Designing a minibinder against a DUF2218 protein

A phenylalanine on a loop marks this site on a DUF2218 domain-containing protein from Sedimenticola thiotaurini. The structures and outcomes below reflect a computer model's picture of the interface, and none comes from an experiment.

Target: MMTVTHIATGTGDIYLKKLCHYFARQVPATYSGTKARIEFPFAPCYIDIDQRQMKISIETDNQDALTEAENRLTEQLARLTQQDASTIRWVRSEPL

Starting binder, 76 residues: QSRHLSPAERAALRRMLAALGLPDPEVYRRVMAARFIRLLIRQFRRDPSTAPSAKRWLERRRRRFPGRFEEVRRRQ

Predicted structure:
């Protein structure tokens, strides 16, 4: 199972760093340039940014871990963007 | 106190770590968010095939912050 969200932003580089610094206190997290990896238990998360958006993806067979990672990211994204959590949309899909 | 583990959850953490051959349950309790500990405990109970992955993740977490683990252990 995979889930993806896209955040429209011109400041994705700032958000990427803030997310990594926040989560690194709890889980392994690293970033380099426009890419980051946050290793939630059973649910590795990948961040890719460009000039217009930040893409966050999680791929795991563990549905509980997927839900937990989505919830933790949504909470922090809402704080960083000063938007309501309901505006952050995750699209889930099954791998082939 | 939803952010703190109950006594039963702390016992479950100790049992899981012992089964995985990992030390210092009280250190893990103090350095990790309770929500991740609960997730690990739940998966350990539901699906034993996840045990090797859980062990590797817990070992990696410990290796990233060895000084933090020693500091917390000494304060107990």
């Amino acid at each position: 199972m995979m889930t993806v969200t896209h955040i429209a932003t011109g400041t994705g580089d700032i958000y990427l760093k803030k997310l990594c610094h926040y989560f690194a206190r709890q889980v392994p997290a690293t970033y380099s340039g426009t890419k980051a990896r946050i290793e939630f238990p059973f649910a590795p998360c990948y961040i890719d940014i460009d000039q217009r958006q930040m893409k966050i993806s999680i791929e795991t067979d563990n549905q509980d871990a997927l839900t937990e990672a989505e919830n933790r990211l949504t909470e922090q994204l809402a704080r960083l963007t000063q938007q309501d959590a309901s505006t952050i949309r995750w699209v889930r899909s099954e791998p082939l | 106190q939803s952010r703190h583990l109950s006594p039963a959850e702390r016992a479950a953490l100790r049992r899981m770590l012992a089964a995985l051959g990992l030390p210092d349950p009280e250190v893990y309790r103090r350095v990790m968010a309770a929500r991740f500990i609960r997730l690990l405990i739940r998966q350990f109970r539901r699906d034993p095939s996840t045990a090797p992955s859980a062990k590797r993740w817990l070992e990696r977490r410990r290796r990233r912050f060895p000084g933090r683990f020693e500091e917390v252990r000494r304060r107990q």

That phenylalanine is the target's F42, and the binder's third and fourth helices meet around it. Helix 3 also faces the target's D64, E68 and R72, while helix 4 runs past its R25 to P28 stretch. Each design makes one change to the binder and is compared with the best design so far.

1. T50I changes a helix 4 threonine that rests against target F42. Predicted affinity turns out lower, so the threonine stays. Isoleucine still touches F42, but binder L39 loses that contact and binder W57 loses target F40. The larger side chain may unsettle its neighbours.

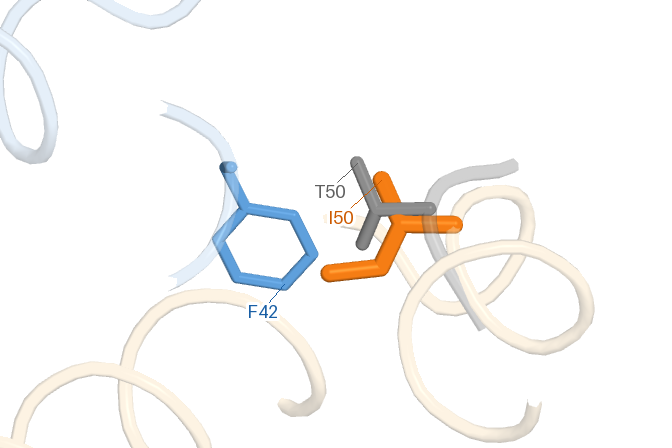
T50I beside target F42, with the old side chain gray, the new one orange and target residues blue. In every panel, a dashed line is a polar contact in that particular model; some don't hold up in repeat predictions, and the text doesn't count them.

2. W57L replaces a helix 4 tryptophan that lies against target V27, P28, F40 and P41 and hydrogen-bonds to the E39 backbone. Predicted binding strength shrinks sharply, and the change is dropped. The model cannot place this binder reliably. Leucine probably covers too little surface, and its side chain cannot donate a hydrogen bond.

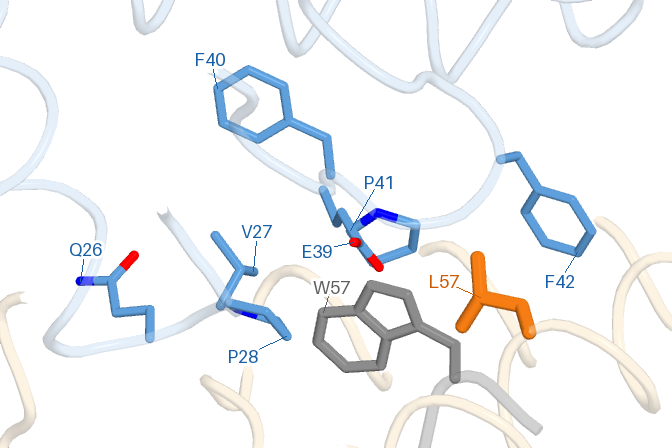
W57L with target V27, P28, E39, F40 and P41.

3. R64A shortens a helix 4 arginine that only grazes target P28, A29 and T30. The change seems not to matter for predicted binding and is not kept. Alanine makes no consistent target contact, which suggests the arginine contributes little.

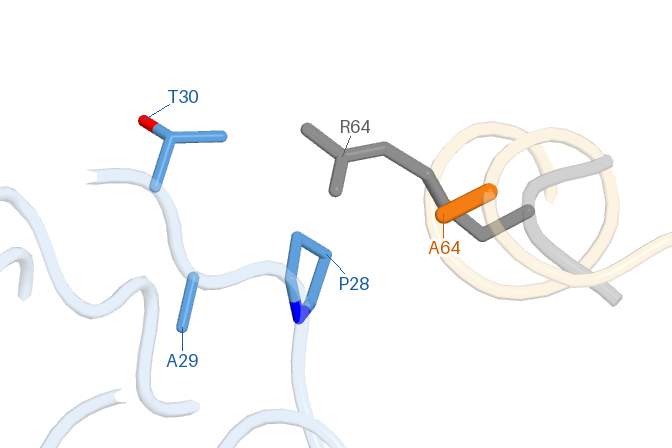
R64A near target P28, A29 and T30.

4. R64F puts an aromatic ring at the same loosely engaged position. Predicted affinity turns out much higher, making this the best design so far. The phenylalanine settles against target A24, V27, P28 and A29, and binder R61 gains contact with V27 and P28. Since removing the arginine does little by itself, the gain likely comes from covering this nonpolar patch.

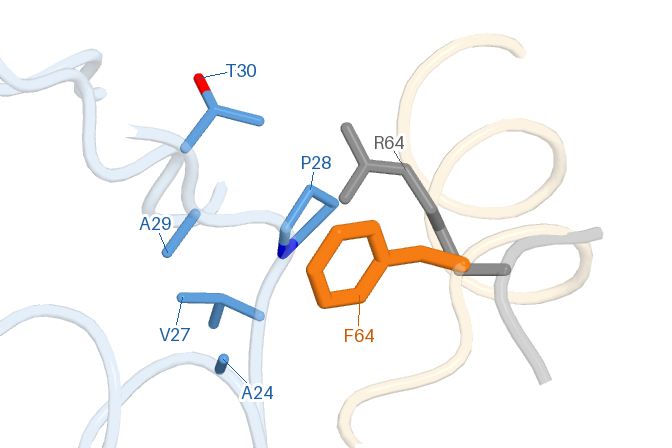
R64F with target A24, V27, P28, A29 and T30.

5. W57N puts a small amide in place of the tryptophan spanning target V27, P28, F40 and P41. Computed binding strength falls steeply, so tryptophan remains. No dependable binding arrangement emerges. Asparagine can donate a hydrogen bond, but presumably lacks the reach and nonpolar area needed here.

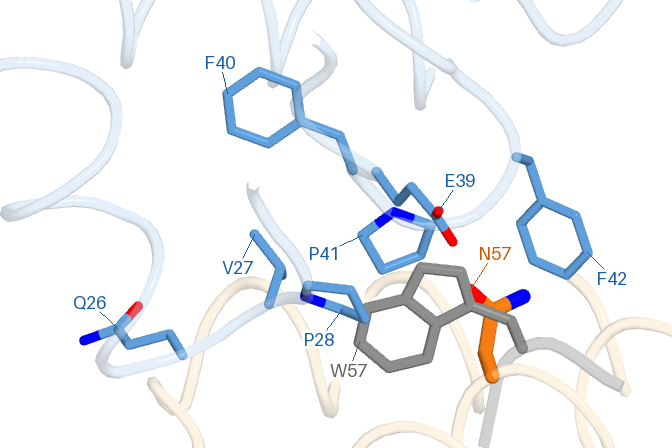
W57N with target V27, P28, E39, F40 and P41.

6. W57Y swaps that tryptophan, with its bond to the target's E39 backbone, for another aromatic. The change seems to hurt predicted binding and is set aside. Tyrosine keeps the bond and touches target P28, E39, F40 and P41, but misses V27. It fares better than leucine or asparagine, suggesting that a large ring matters and tryptophan fits most fully.

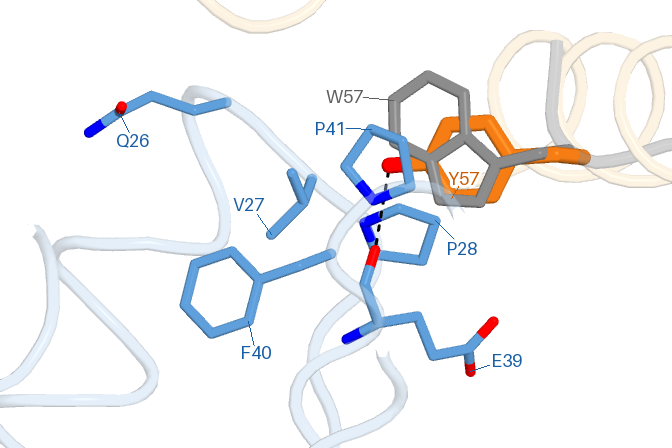
W57Y with target V27, P28, E39, F40 and P41.

7. F64E places an acid where the binder's phenylalanine covers target A24, V27, P28 and A29. Modelled affinity turns out much lower, and phenylalanine stays. Glutamate touches only P28, and binder R61 loses V27 and P28. A charged group is probably a poor cover for this patch.

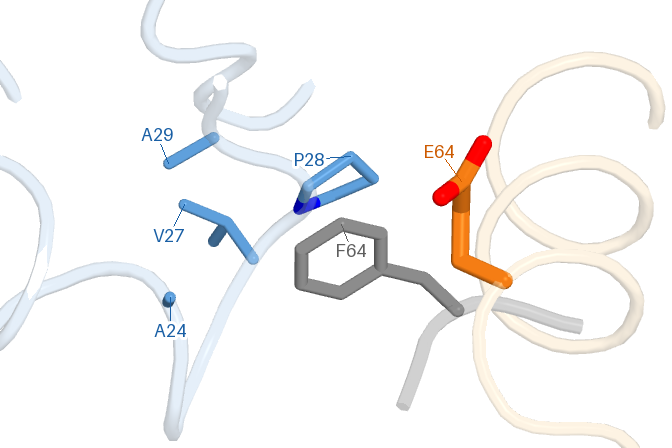
F64E with target A24, V27, P28 and A29.

8. F64D tries a shorter acid in place of the same ring on that patch. Predicted binding strength shrinks, so this is dropped too. Aspartate just brushes target P28, and binder R61 loses the same contacts. Lost nonpolar coverage again seems responsible, though the contacts do not explain why aspartate costs less than glutamate.

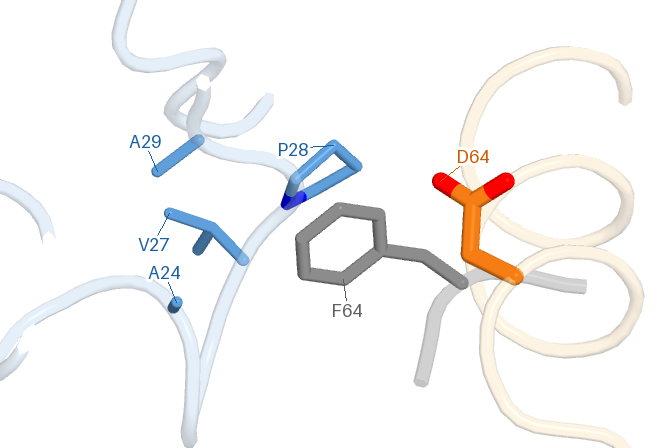
F64D with target A24, V27, P28 and A29.

9. A54L enlarges a helix 4 alanine that touches target F42. It seems to hurt predicted binding badly and is not kept. Leucine still meets F42, but binder T50 no longer does, and binder Q43 loses its hydrogen bond to target D64. There may be room for only a small side chain here.

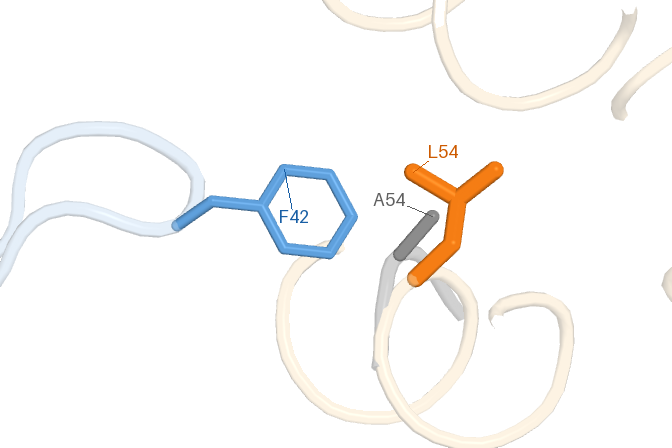
A54L beside target F42.

10. F36D replaces a helix 3 phenylalanine that contacts target Q26, V27, F40, P41, E68 and R72. Predicted affinity turns out higher, giving a new best design so far. Aspartate keeps the P41 contact and forms a salt bridge with R72, while binder L39 regains target F42. The charge pairing apparently outweighs the ring's broader contact.

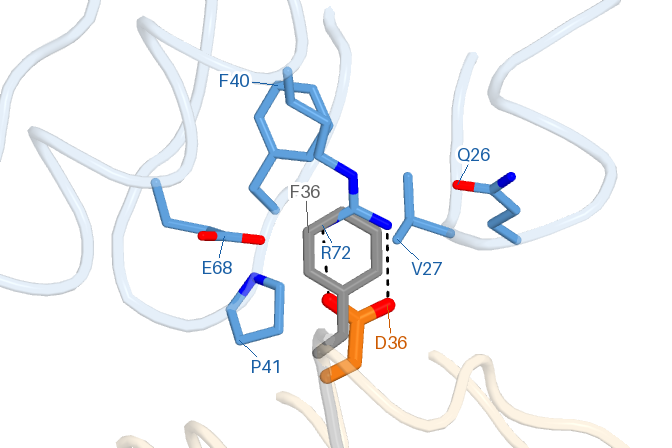
F36D with target Q26, V27, F40, P41, E68 and R72.

11. F65Q changes a phenylalanine in the loop after helix 4 that leans on target A24. Computed binding strength grows, and the change is carried forward. Glutamine hydrogen-bonds to the A24 backbone, and binder R68 gains a bond to the backbone of target R25. Polar partners seem to suit these backbone groups better than a ring does.

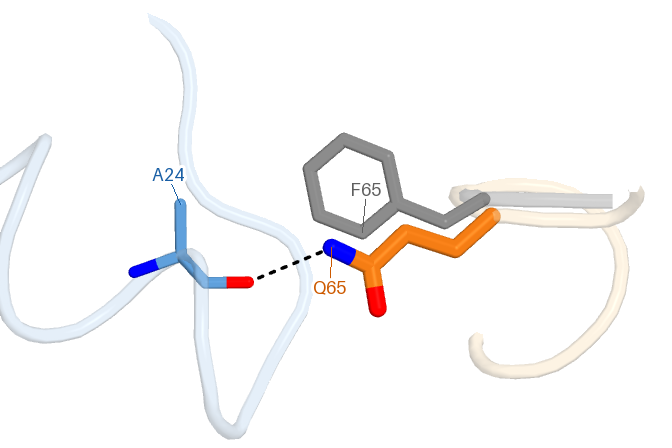
F65Q beside target A24.

12. L40F enlarges a helix 3 leucine that sits against target P41 and F42. It seems to hurt predicted binding severely, so leucine stays. The ring touches the same residues, but the binder shifts position. Its L39 and Q43 lose interactions with target D64, and its R35 loses a salt bridge to target E75. Crowding is the likely cause.

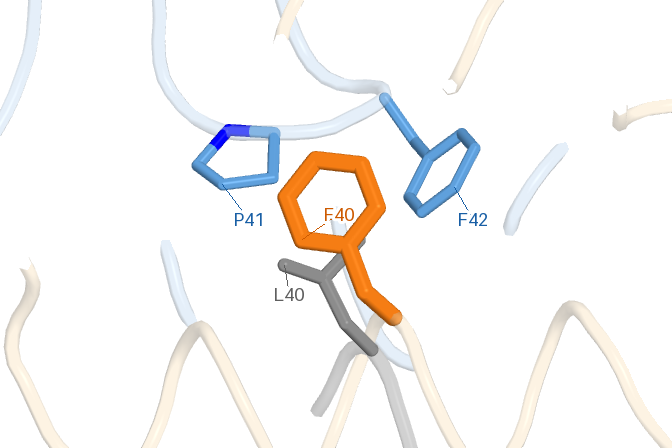
L40F with target P41 and F42.

13. R68D reverses the charge of a helix 5 arginine that hydrogen-bonds to the backbone of target R25. Predicted affinity turns out far lower, and the change is discarded. Aspartate finds no lasting partner, binder F69 moves against target H21, A24 and Y31, and helix 3 loses contacts. Aspartate cannot donate the arginine's hydrogen bond, which may let the binder slip.

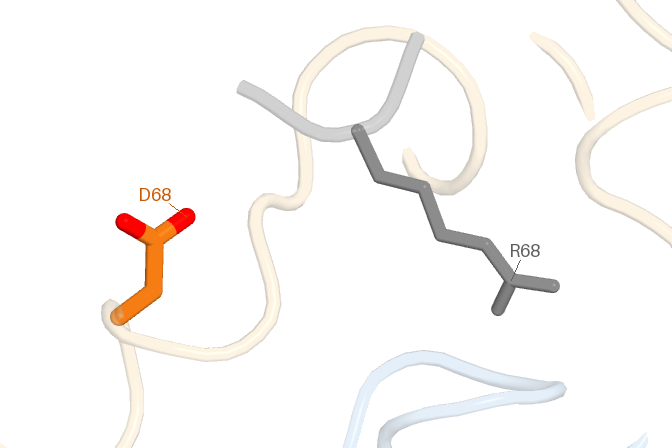
R68D, with the old binder laid onto the new pose and no target residue close enough to draw.

14. R46A removes a helix 3 arginine that forms a salt bridge with target D64. Modelled binding strength drops a long way, so arginine remains. Alanine has no stable target contact, and binder R35 loses target E75. The bridge appears important even though binder R42 also pairs with D64 in the starting design.

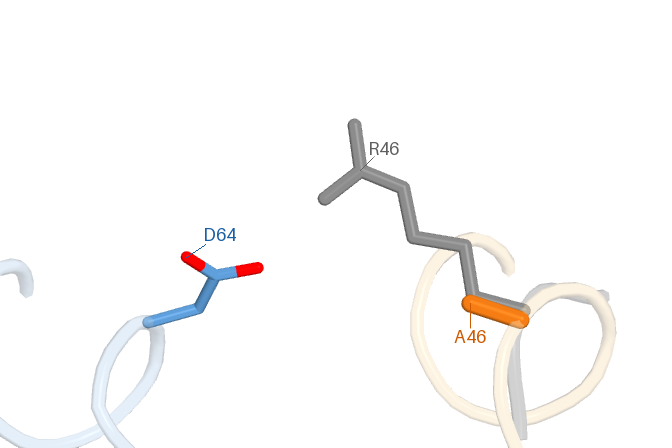
R46A near target D64.

15. R61S shortens a helix 4 arginine that lies along target Q26, V27 and P28 and hydrogen-bonds to the Q26 backbone. It seems very damaging to predicted binding and is not adopted. The binder's placement becomes uncertain. Serine is probably too short to supply either the surface contact or the bond.

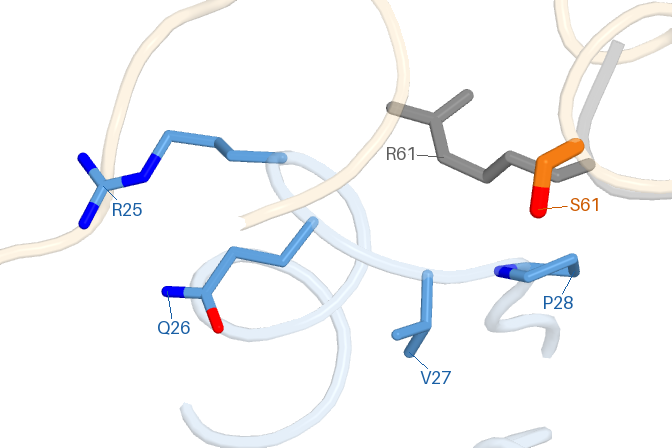
R61S laid onto the earlier design's pose, with target R25, Q26, V27 and P28.

16. R68E puts a longer acid in place of the binder arginine bonded to target R25's backbone. Predicted affinity turns out much lower, and arginine stays. Glutamate makes no sustained contact, binder F69 meets target C20 and H21, and helix 3 again loses interactions. Both acids fare poorly, pointing to a need for a donor or positive charge that length alone cannot meet.

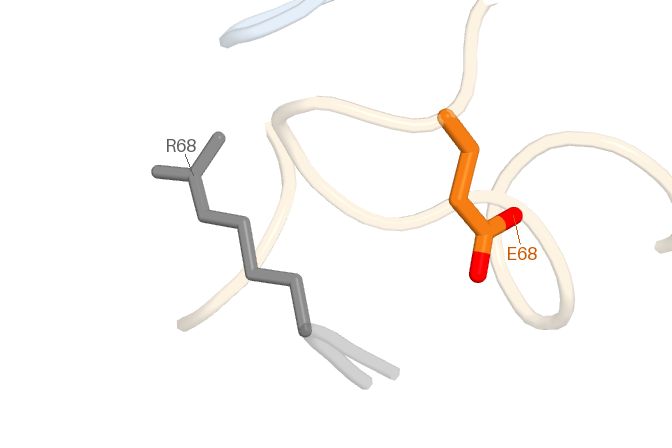
R68E, with the old binder laid onto the new pose and no target residue within drawing range.

17. R60S replaces a helix 4 arginine that touches target P28 and forms a salt bridge with E39, close to the like-charged R37. Expected binding strength shrinks greatly, so the change is dropped. The model settles on no trustworthy arrangement. The bridge and the P28 contact probably outweigh any repulsion from R37.

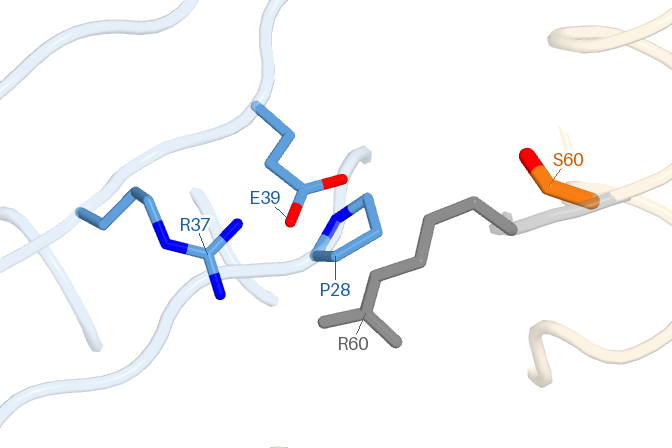
R60S with target P28, R37 and E39.

18. D36R reverses the charge of the binder aspartate that touches target P41 and pairs with R72. It seems to hurt predicted binding heavily, and aspartate stays. The complex can no longer be modelled with confidence. Repulsion from R72 is plausible, and fits the order here: aspartate, then phenylalanine, then arginine.

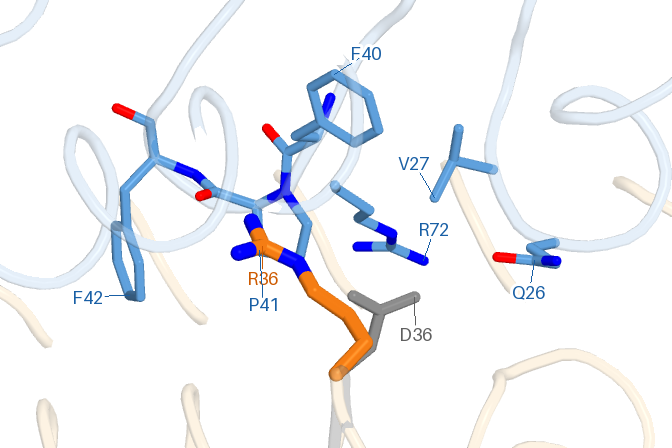
D36R laid onto the earlier design's pose, with target residues including P41 and R72.

The best overall is design 11, carrying R64F, F36D and F65Q. It is predicted to bind far better than the start, with a confidently modelled interface.

Final binder: QSRHLSPAERAALRRMLAALGLPDPEVYRRVMAARDIRLLIRQFRRDPSTAPSAKRWLERRRRFQPGRFEEVRRRQ

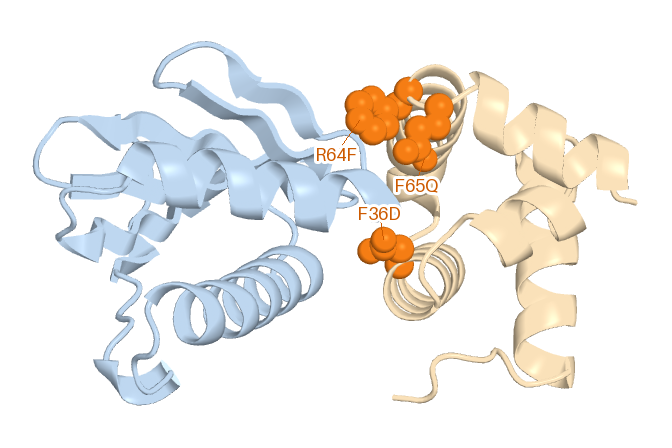
The whole final complex, with the target pale blue, the binder pale orange and side chains that differ from the start as orange spheres.

The predictions favor large aromatics on the nonpolar surface around target V27 and P28: tryptophan at binder position 57 and phenylalanine at 64. Around target F42 they favor the binder's modestly sized L40, T50 and A54, since each enlargement tried is predicted to weaken binding.

They also favor matched charges, with binder D36 facing target R72, binder R46 facing target D64, and binder R60 facing target E39. The target's backbone from A24 to Q26 suits long hydrogen-bond donors, supplied by binder R61, Q65 and R68. On this computed evidence, avoid acids at binder positions 64 and 68, a positive charge at 36, smaller side chains at 46, 57, 60 and 61, and extra bulk around target F42.